Student: What surface does the binder cover on this MarR family transcriptional regulator from Actinomadura?

Target: MDDRNQPIAYWLGVAHRAAIDFIRSEIGRQGITQPQYWILRHLHPGDLGDGAPRTVAGLTEAMRDYLLPGDDLASAAADLAARGLVDRDATGGLTITESGRELHGRVKKAAPAIRDHLHEGVADEDYAVVLRVLRQVMANAGRS

Starting minibinder: MTPEERLVERLEGAAAKRSGLPIFVGDPPAEVLEFLRRRLREASPRFGFTEADVERIAREILDRLR

Backbone model:
Amino acid sequence: MDDRNQPIAYWLGVAHRAAIDFIRSEIGRQGITQPQYWILRHLHPGDLGDGAPRTVAGLTEAMRDYLLPGDDLASAAADLAARGLVDRDATGGLTITESGRELHGRVKKAAPAIRDHLHEGVADEDYAVVLRVLRQVMANAGRS
Amino acid sequence: MTPEERLVERLEGAAAKRSGLPIFVGDPPAEVLEFLRRRLREASPRFGFTEADVERIAREILDRLR
């Protein structure tokens, strides 16, 4: 494909799909999906959680900005519970189990290598320029 | 661009690579904040940052990533 003739919106879509596909594949090697890992992160007090139980509805609200159309937190939570990685109380509140913390830890330990692979060959200064450009594009597209 | 502005831009890029939300494999915000504090303290001899400067700049960078 001749890349120099495509608009920025095309490149944003292609880069997003490539990065997400890679990241989800790497998490899949640990035996869970990305939405399942996000649930564990939000239940883990050493990560994004505070130790309090969280419902699927509350987790969905917390993640609304980065859930993809095919993501289904109810199904993800049900699979985690069936596998003993989370517990569900009578009110639907989820908490992470010891087995869930162990799996979370394996993914967390792998995360730097995943990030390093995606960012190989990208200088910090170039990354900052990309962020500045994207913020300007978003501002131009609809904000006032 | 001033030397300080170049440092801050570089640190924003470095912090963005480590940030986890919405990018799932990144460090939690508290760990990114501590990374920024460490790097700013390392630069303090050159730039004269006080601890108040370190905290202010680290939080400003983190806020831009949200």

Tutor: Its first helix lies against the target's stretch from His119 to Arg135, while its loop crosses a hydrophobic patch around the target's Ile27, Ala111 and Ile114. Structures and outcomes here are all computed, not measured. We compare each mutant with the parent, the best design so far.

Student: Would ordering K17F give me a better binder?

Tutor: No, a far worse one, by prediction. The binder's helical Lys17 packs against the target's His119 and Tyr127, hydrogen-bonds to the Val122 backbone and forms a salt bridge with Asp124. Phenylalanine can make neither polar link, which may be why no reliable complex emerges.

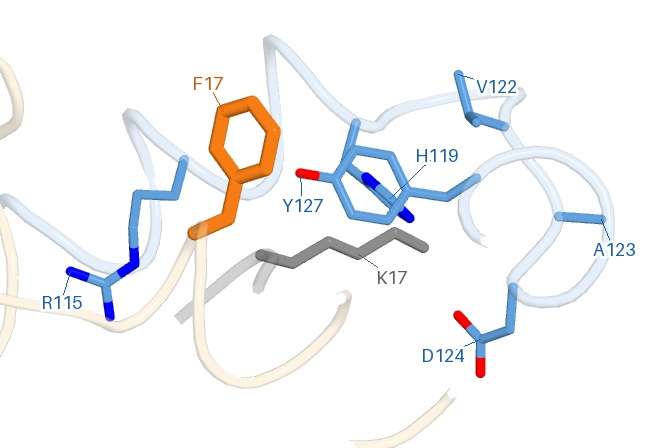
K17F near the target's His119, Asp124 and Tyr127, with the old side chain gray, the new orange and target residues blue. Here and below, any dashes link polar atoms that lie close in one sampled model; the text goes by what most predictions agree on, which may be fewer bonds.

Student: Does V25I show enhanced predicted affinity?

Tutor: No, predicted affinity is comparable. Either loop residue touches the target's Ile27, Ala111, Ile114 and Arg115. The larger isoleucine also reaches the target's Ile23, without evident benefit.

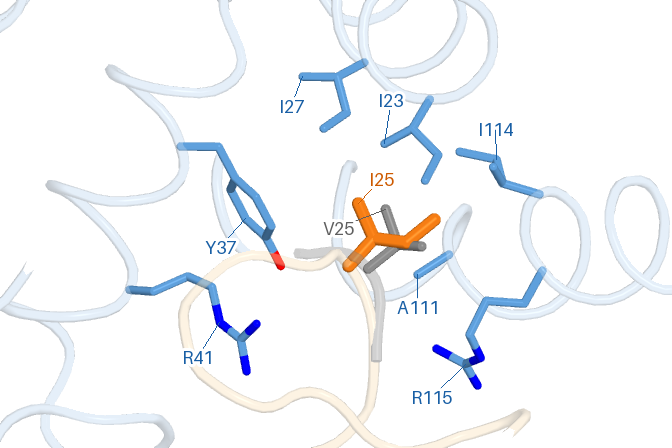
V25I among the target's Ile23, Ile27, Ala111 and Ile114.

Student: Suppose someone swaps in K17T. Is that an upgrade?

Tutor: No, a predicted downgrade, with no dependable binding arrangement. Threonine is polar, but short and uncharged, so it probably cannot replace lysine's links to the target's Val122 and Asp124.

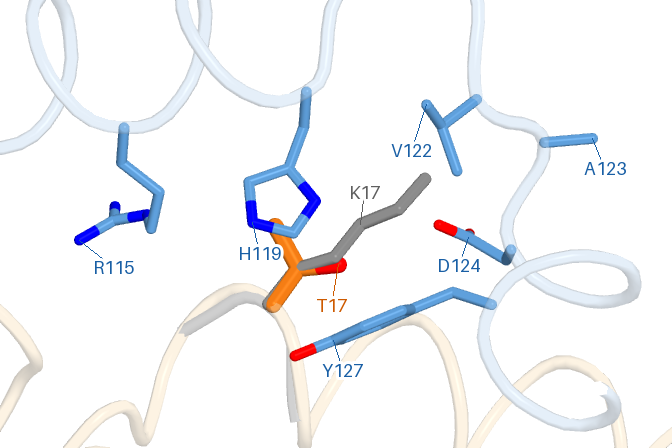
K17T near the target's Val122 and Asp124.

Student: Is the interaction likely to be reinforced by A16S?

Tutor: No, likely left as is. Both small side chains rest against the target's Tyr127 from the first helix, and the hydroxyl finds no new partner.

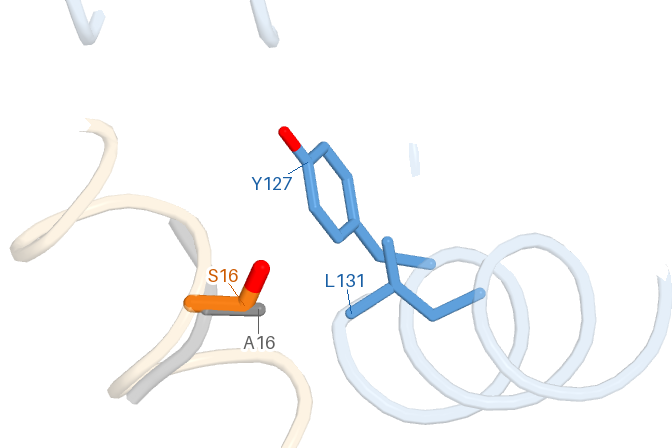
A16S beside the target's Tyr127 and Leu131.

Student: Would R10I, K17R and L21M together be expected to raise or lower binding?

Tutor: They are predicted to lower it. Ile10 gives up arginine's salt bridge to the target's Glu125 and touches Asp124 instead, while Met21 loses leucine's contact with the target's Leu48. Arg17 keeps lysine's interactions, but we cannot separate the changes' effects.

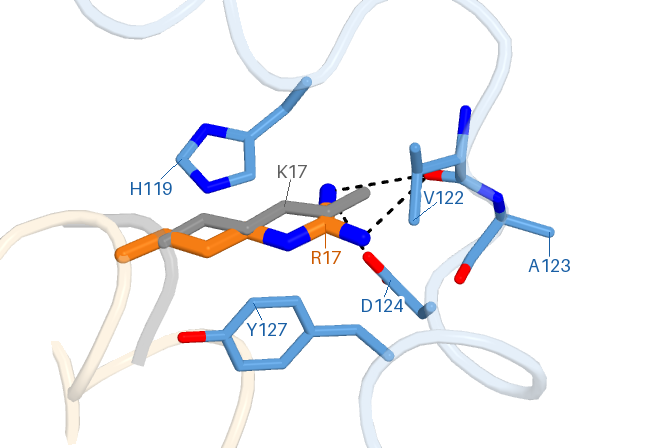
K17R near the target's His119, Asp124 and Tyr127.

Student: Would E9I give me a better binder?

Tutor: Yes, a better one is predicted, and it becomes the parent. In the first helix, Glu9 touches the target's Ala128 and pairs with Arg132, whereas Ile9 packs against Glu125. The binder's Glu12 takes over both former partners, so the mutant plausibly adds packing without sacrificing the salt bridge, although its Arg64 now approaches the like-charged Arg132.

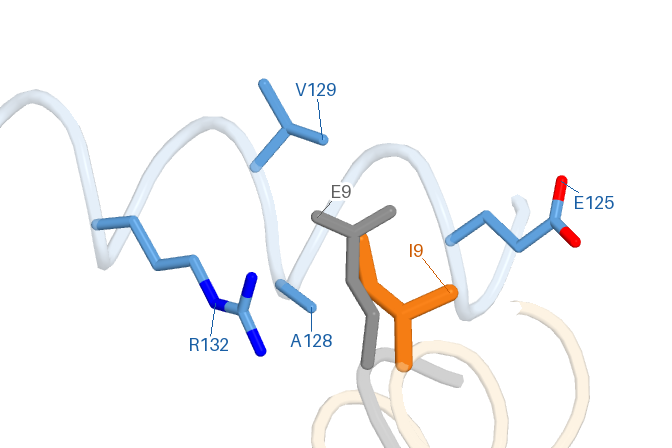
E9I near the target's Glu125, Ala128 and Arg132.

Student: Does combining E12D, A16K and P28A enhance the computed affinity?

Tutor: No, predicted affinity is greatly diminished, and the binder finds no convincing placement. Shorter Asp12 might miss the target's Arg132 and Arg135, Lys16 might crowd its Tyr127, and Ala28 removes a loop proline that touches its Asp47. Any of these could be responsible.

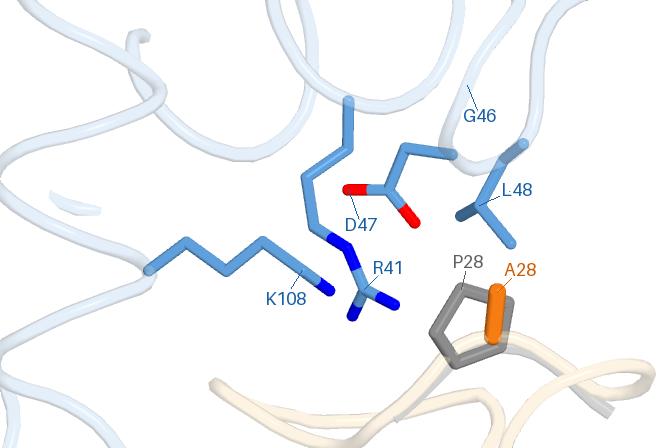
P28A near the target's Asp47 and Leu48.

Student: Is swapping in I23V an upgrade?

Tutor: No, more of a wash in the predictions. This loop position keeps its backbone hydrogen bond to the target's Gln34 and its contact with Tyr66. Valine, similarly branched and hydrophobic, also touches the target's Ile20.

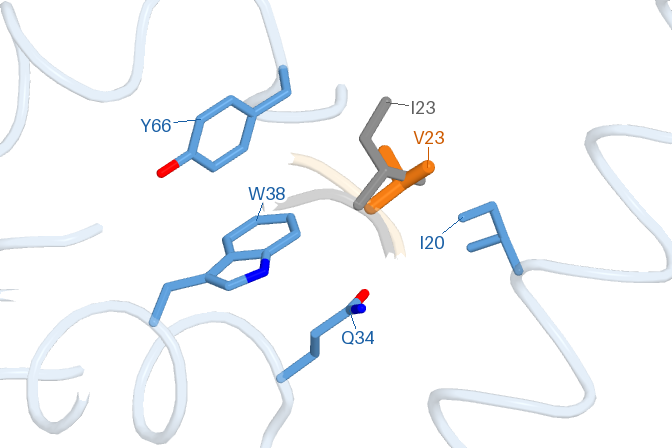
I23V among the target's Ile20, Gln34 and Tyr66.

Student: Are R10Y, I23V and D27E together likely to reinforce the interaction?

Tutor: No, they are predicted to undermine it severely, leaving no trustworthy complex. In the parent, Arg10 lies against the target's Glu125 and Asp27 pairs with its Arg115. Since I23V alone is tolerated, suspicion falls on the other changes or the combination.

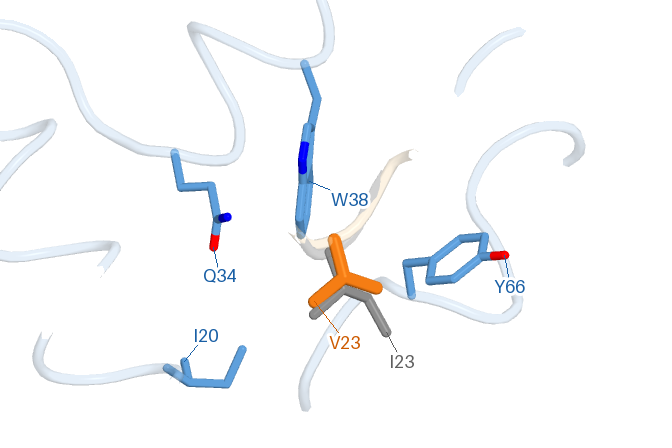
I23V near the target's Gln34, Trp38 and Tyr66.

Student: Would D27E alone be expected to raise or lower binding?

Tutor: Neither; binding is expected to stay similar. The longer acid preserves the loop's salt bridge to the target's Arg115. That makes R10Y, a bulky ring replacing a positive charge beside an acid, the likelier problem in the previous mutant, though it is never isolated.

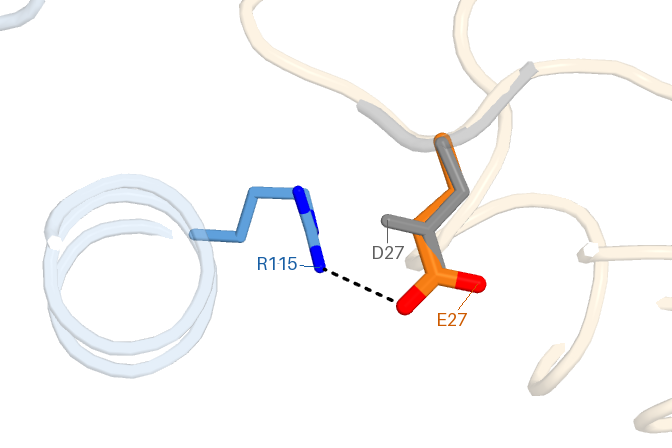
D27E beside the target's Arg115.

Student: Would P22K, F24L and V25Q together give me a better binder?

Tutor: Yes, a better one by prediction, and they all carry forward. Lys22 keeps proline's contacts with the target's Trp38 and Tyr66. Phe24 touches the target's Ile23, whereas Leu24 takes over Ala111 and Ile114 from Val25. Gln25 instead hydrogen-bonds to the target's Tyr37 and lies against Arg41 and Lys108. The loop seems to match hydrophobic and polar partners better, despite losing the salt bridge from its neighboring helix's Glu31 to the target's Lys108.

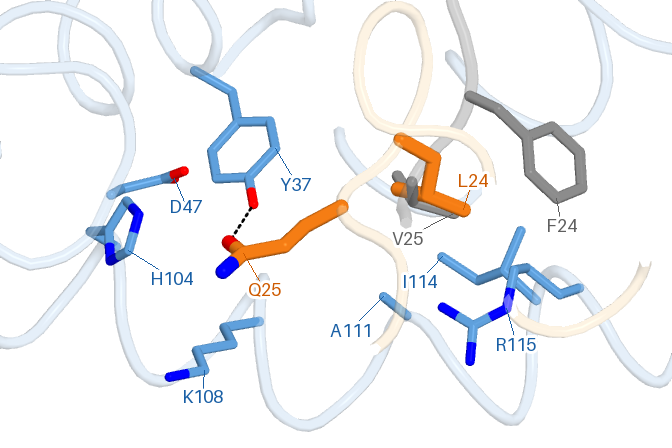
V25Q and F24L near the target's Tyr37, Lys108, Ala111 and Ile114.

Student: Does the reversion Q25V enhance the modelled affinity?

Tutor: No, predicted affinity is diminished. Valine returns to the hydrophobic patch and Glu31 regains its salt bridge, but the bond to the target's Tyr37 disappears, as do backbone bonds to its Gln34, Trp38 and Arg41. So glutamine itself matters in this loop, perhaps by leaving the patch to Leu24.

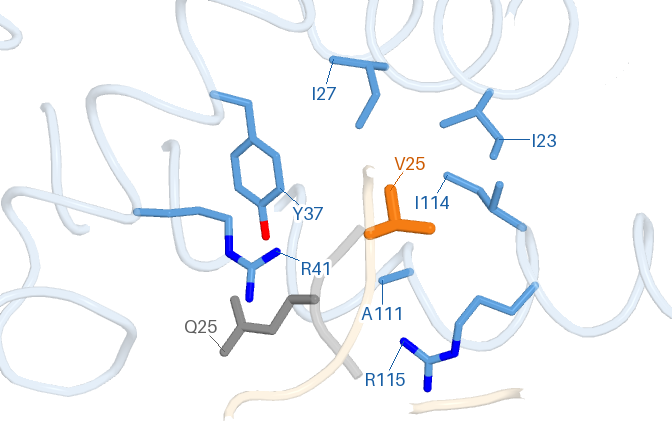
Q25V near the target's Ile27, Tyr37 and Ala111.

Student: Suppose someone swaps in K17M. An upgrade?

Tutor: No, a large predicted downgrade. Methionine still packs against the target's His119 and Tyr127, but loses the bonds to Val122 and Asp124, and the binder's Ile9 and Glu12 lose packing too. Length alone appears insufficient without the charged tip.

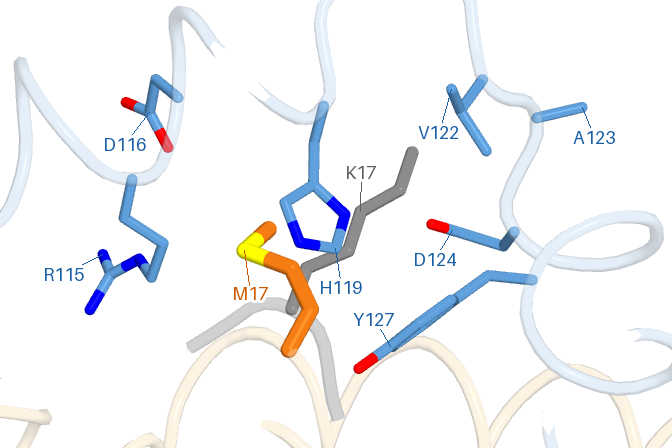
K17M near the target's His119, Val122, Asp124 and Tyr127.

Student: Is L21D likely to reinforce the interaction?

Tutor: Yes, it is predicted to, making this the parent. Either residue bonds to the target's Arg41 through its backbone. Further along the loop, Leu24 gains the target's Tyr37, and Gln25 trades its side-chain bond to Tyr37 for a backbone one while reaching the target's Gly46. An acid may suit the nearby arginine, but no salt bridge appears, so the benefit could be indirect.

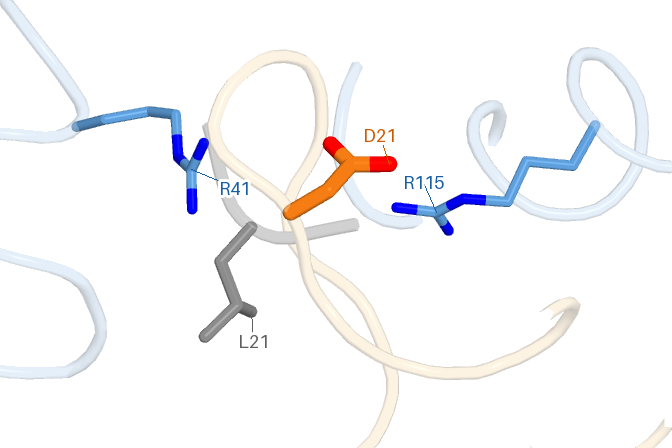
L21D near the target's Arg41 and Arg115.

Student: Would I23V be expected to raise or lower binding in this parent?

Tutor: Neither; predicted binding stays about the same. Valine retains the packing against the target's own Ile23 and the backbone bond to Trp38. The binder's Leu24 slips off Tyr37 at no apparent cost.

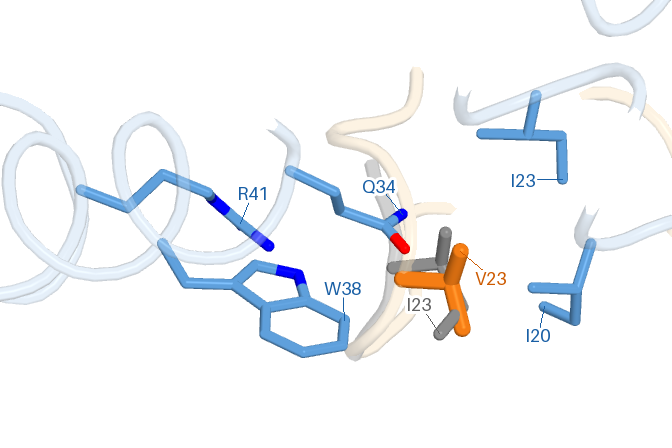
I23V beside the target's Ile23 and Trp38.

Student: Would I23P give me a better binder?

Tutor: No, a far worse one is predicted. Proline keeps isoleucine's contacts and adds the target's Ile20 and Gln34, but the binder's Asp21 and Lys22 lose their backbone bonds to Arg41, and Leu24 leaves Tyr37. The rigid ring probably distorts the loop.

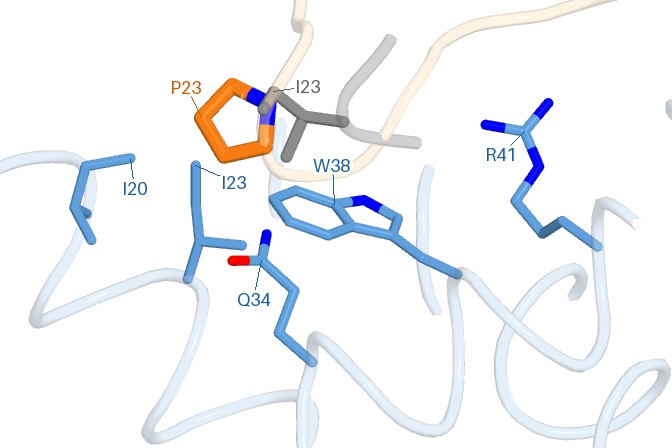
I23P among the target's Ile20, Ile23, Gln34 and Arg41.

Student: Which design comes out best?

Tutor: The one carrying E9I, L21D, P22K, F24L and V25Q, predicted to bind far better than the start.

Final design: MTPEERLVIRLEGAAAKRSGDKILQGDPPAEVLEFLRRRLREASPRFGFTEADVERIAREILDRLR

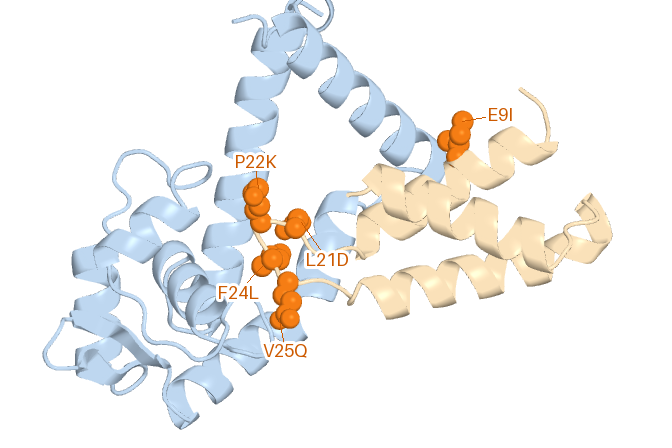
The final complex, with the target pale blue, the binder pale orange and changed side chains as orange spheres.

Student: What does this target want from a binder?

Tutor: In the first helix, the predictions favor a long, positive side chain at 17, with lysine reaching the target's Val122 backbone and Asp124. They also favor isoleucine at 9, in designs that keep Glu12 against the target's Arg132 and Arg135 and a small residue at 16 against its Tyr127.

In the loop, they favor aspartate at 21, isoleucine or valine at 23 and glutamine at 25, alongside Leu24 on the hydrophobic patch and backbone bonds to the target's Tyr37, Trp38, Arg41 and Arg115. They argue against uncharged residues at 17, proline at 23 and valine at 25 once Lys22 and Leu24 are present, and, less certainly, against replacing Arg10.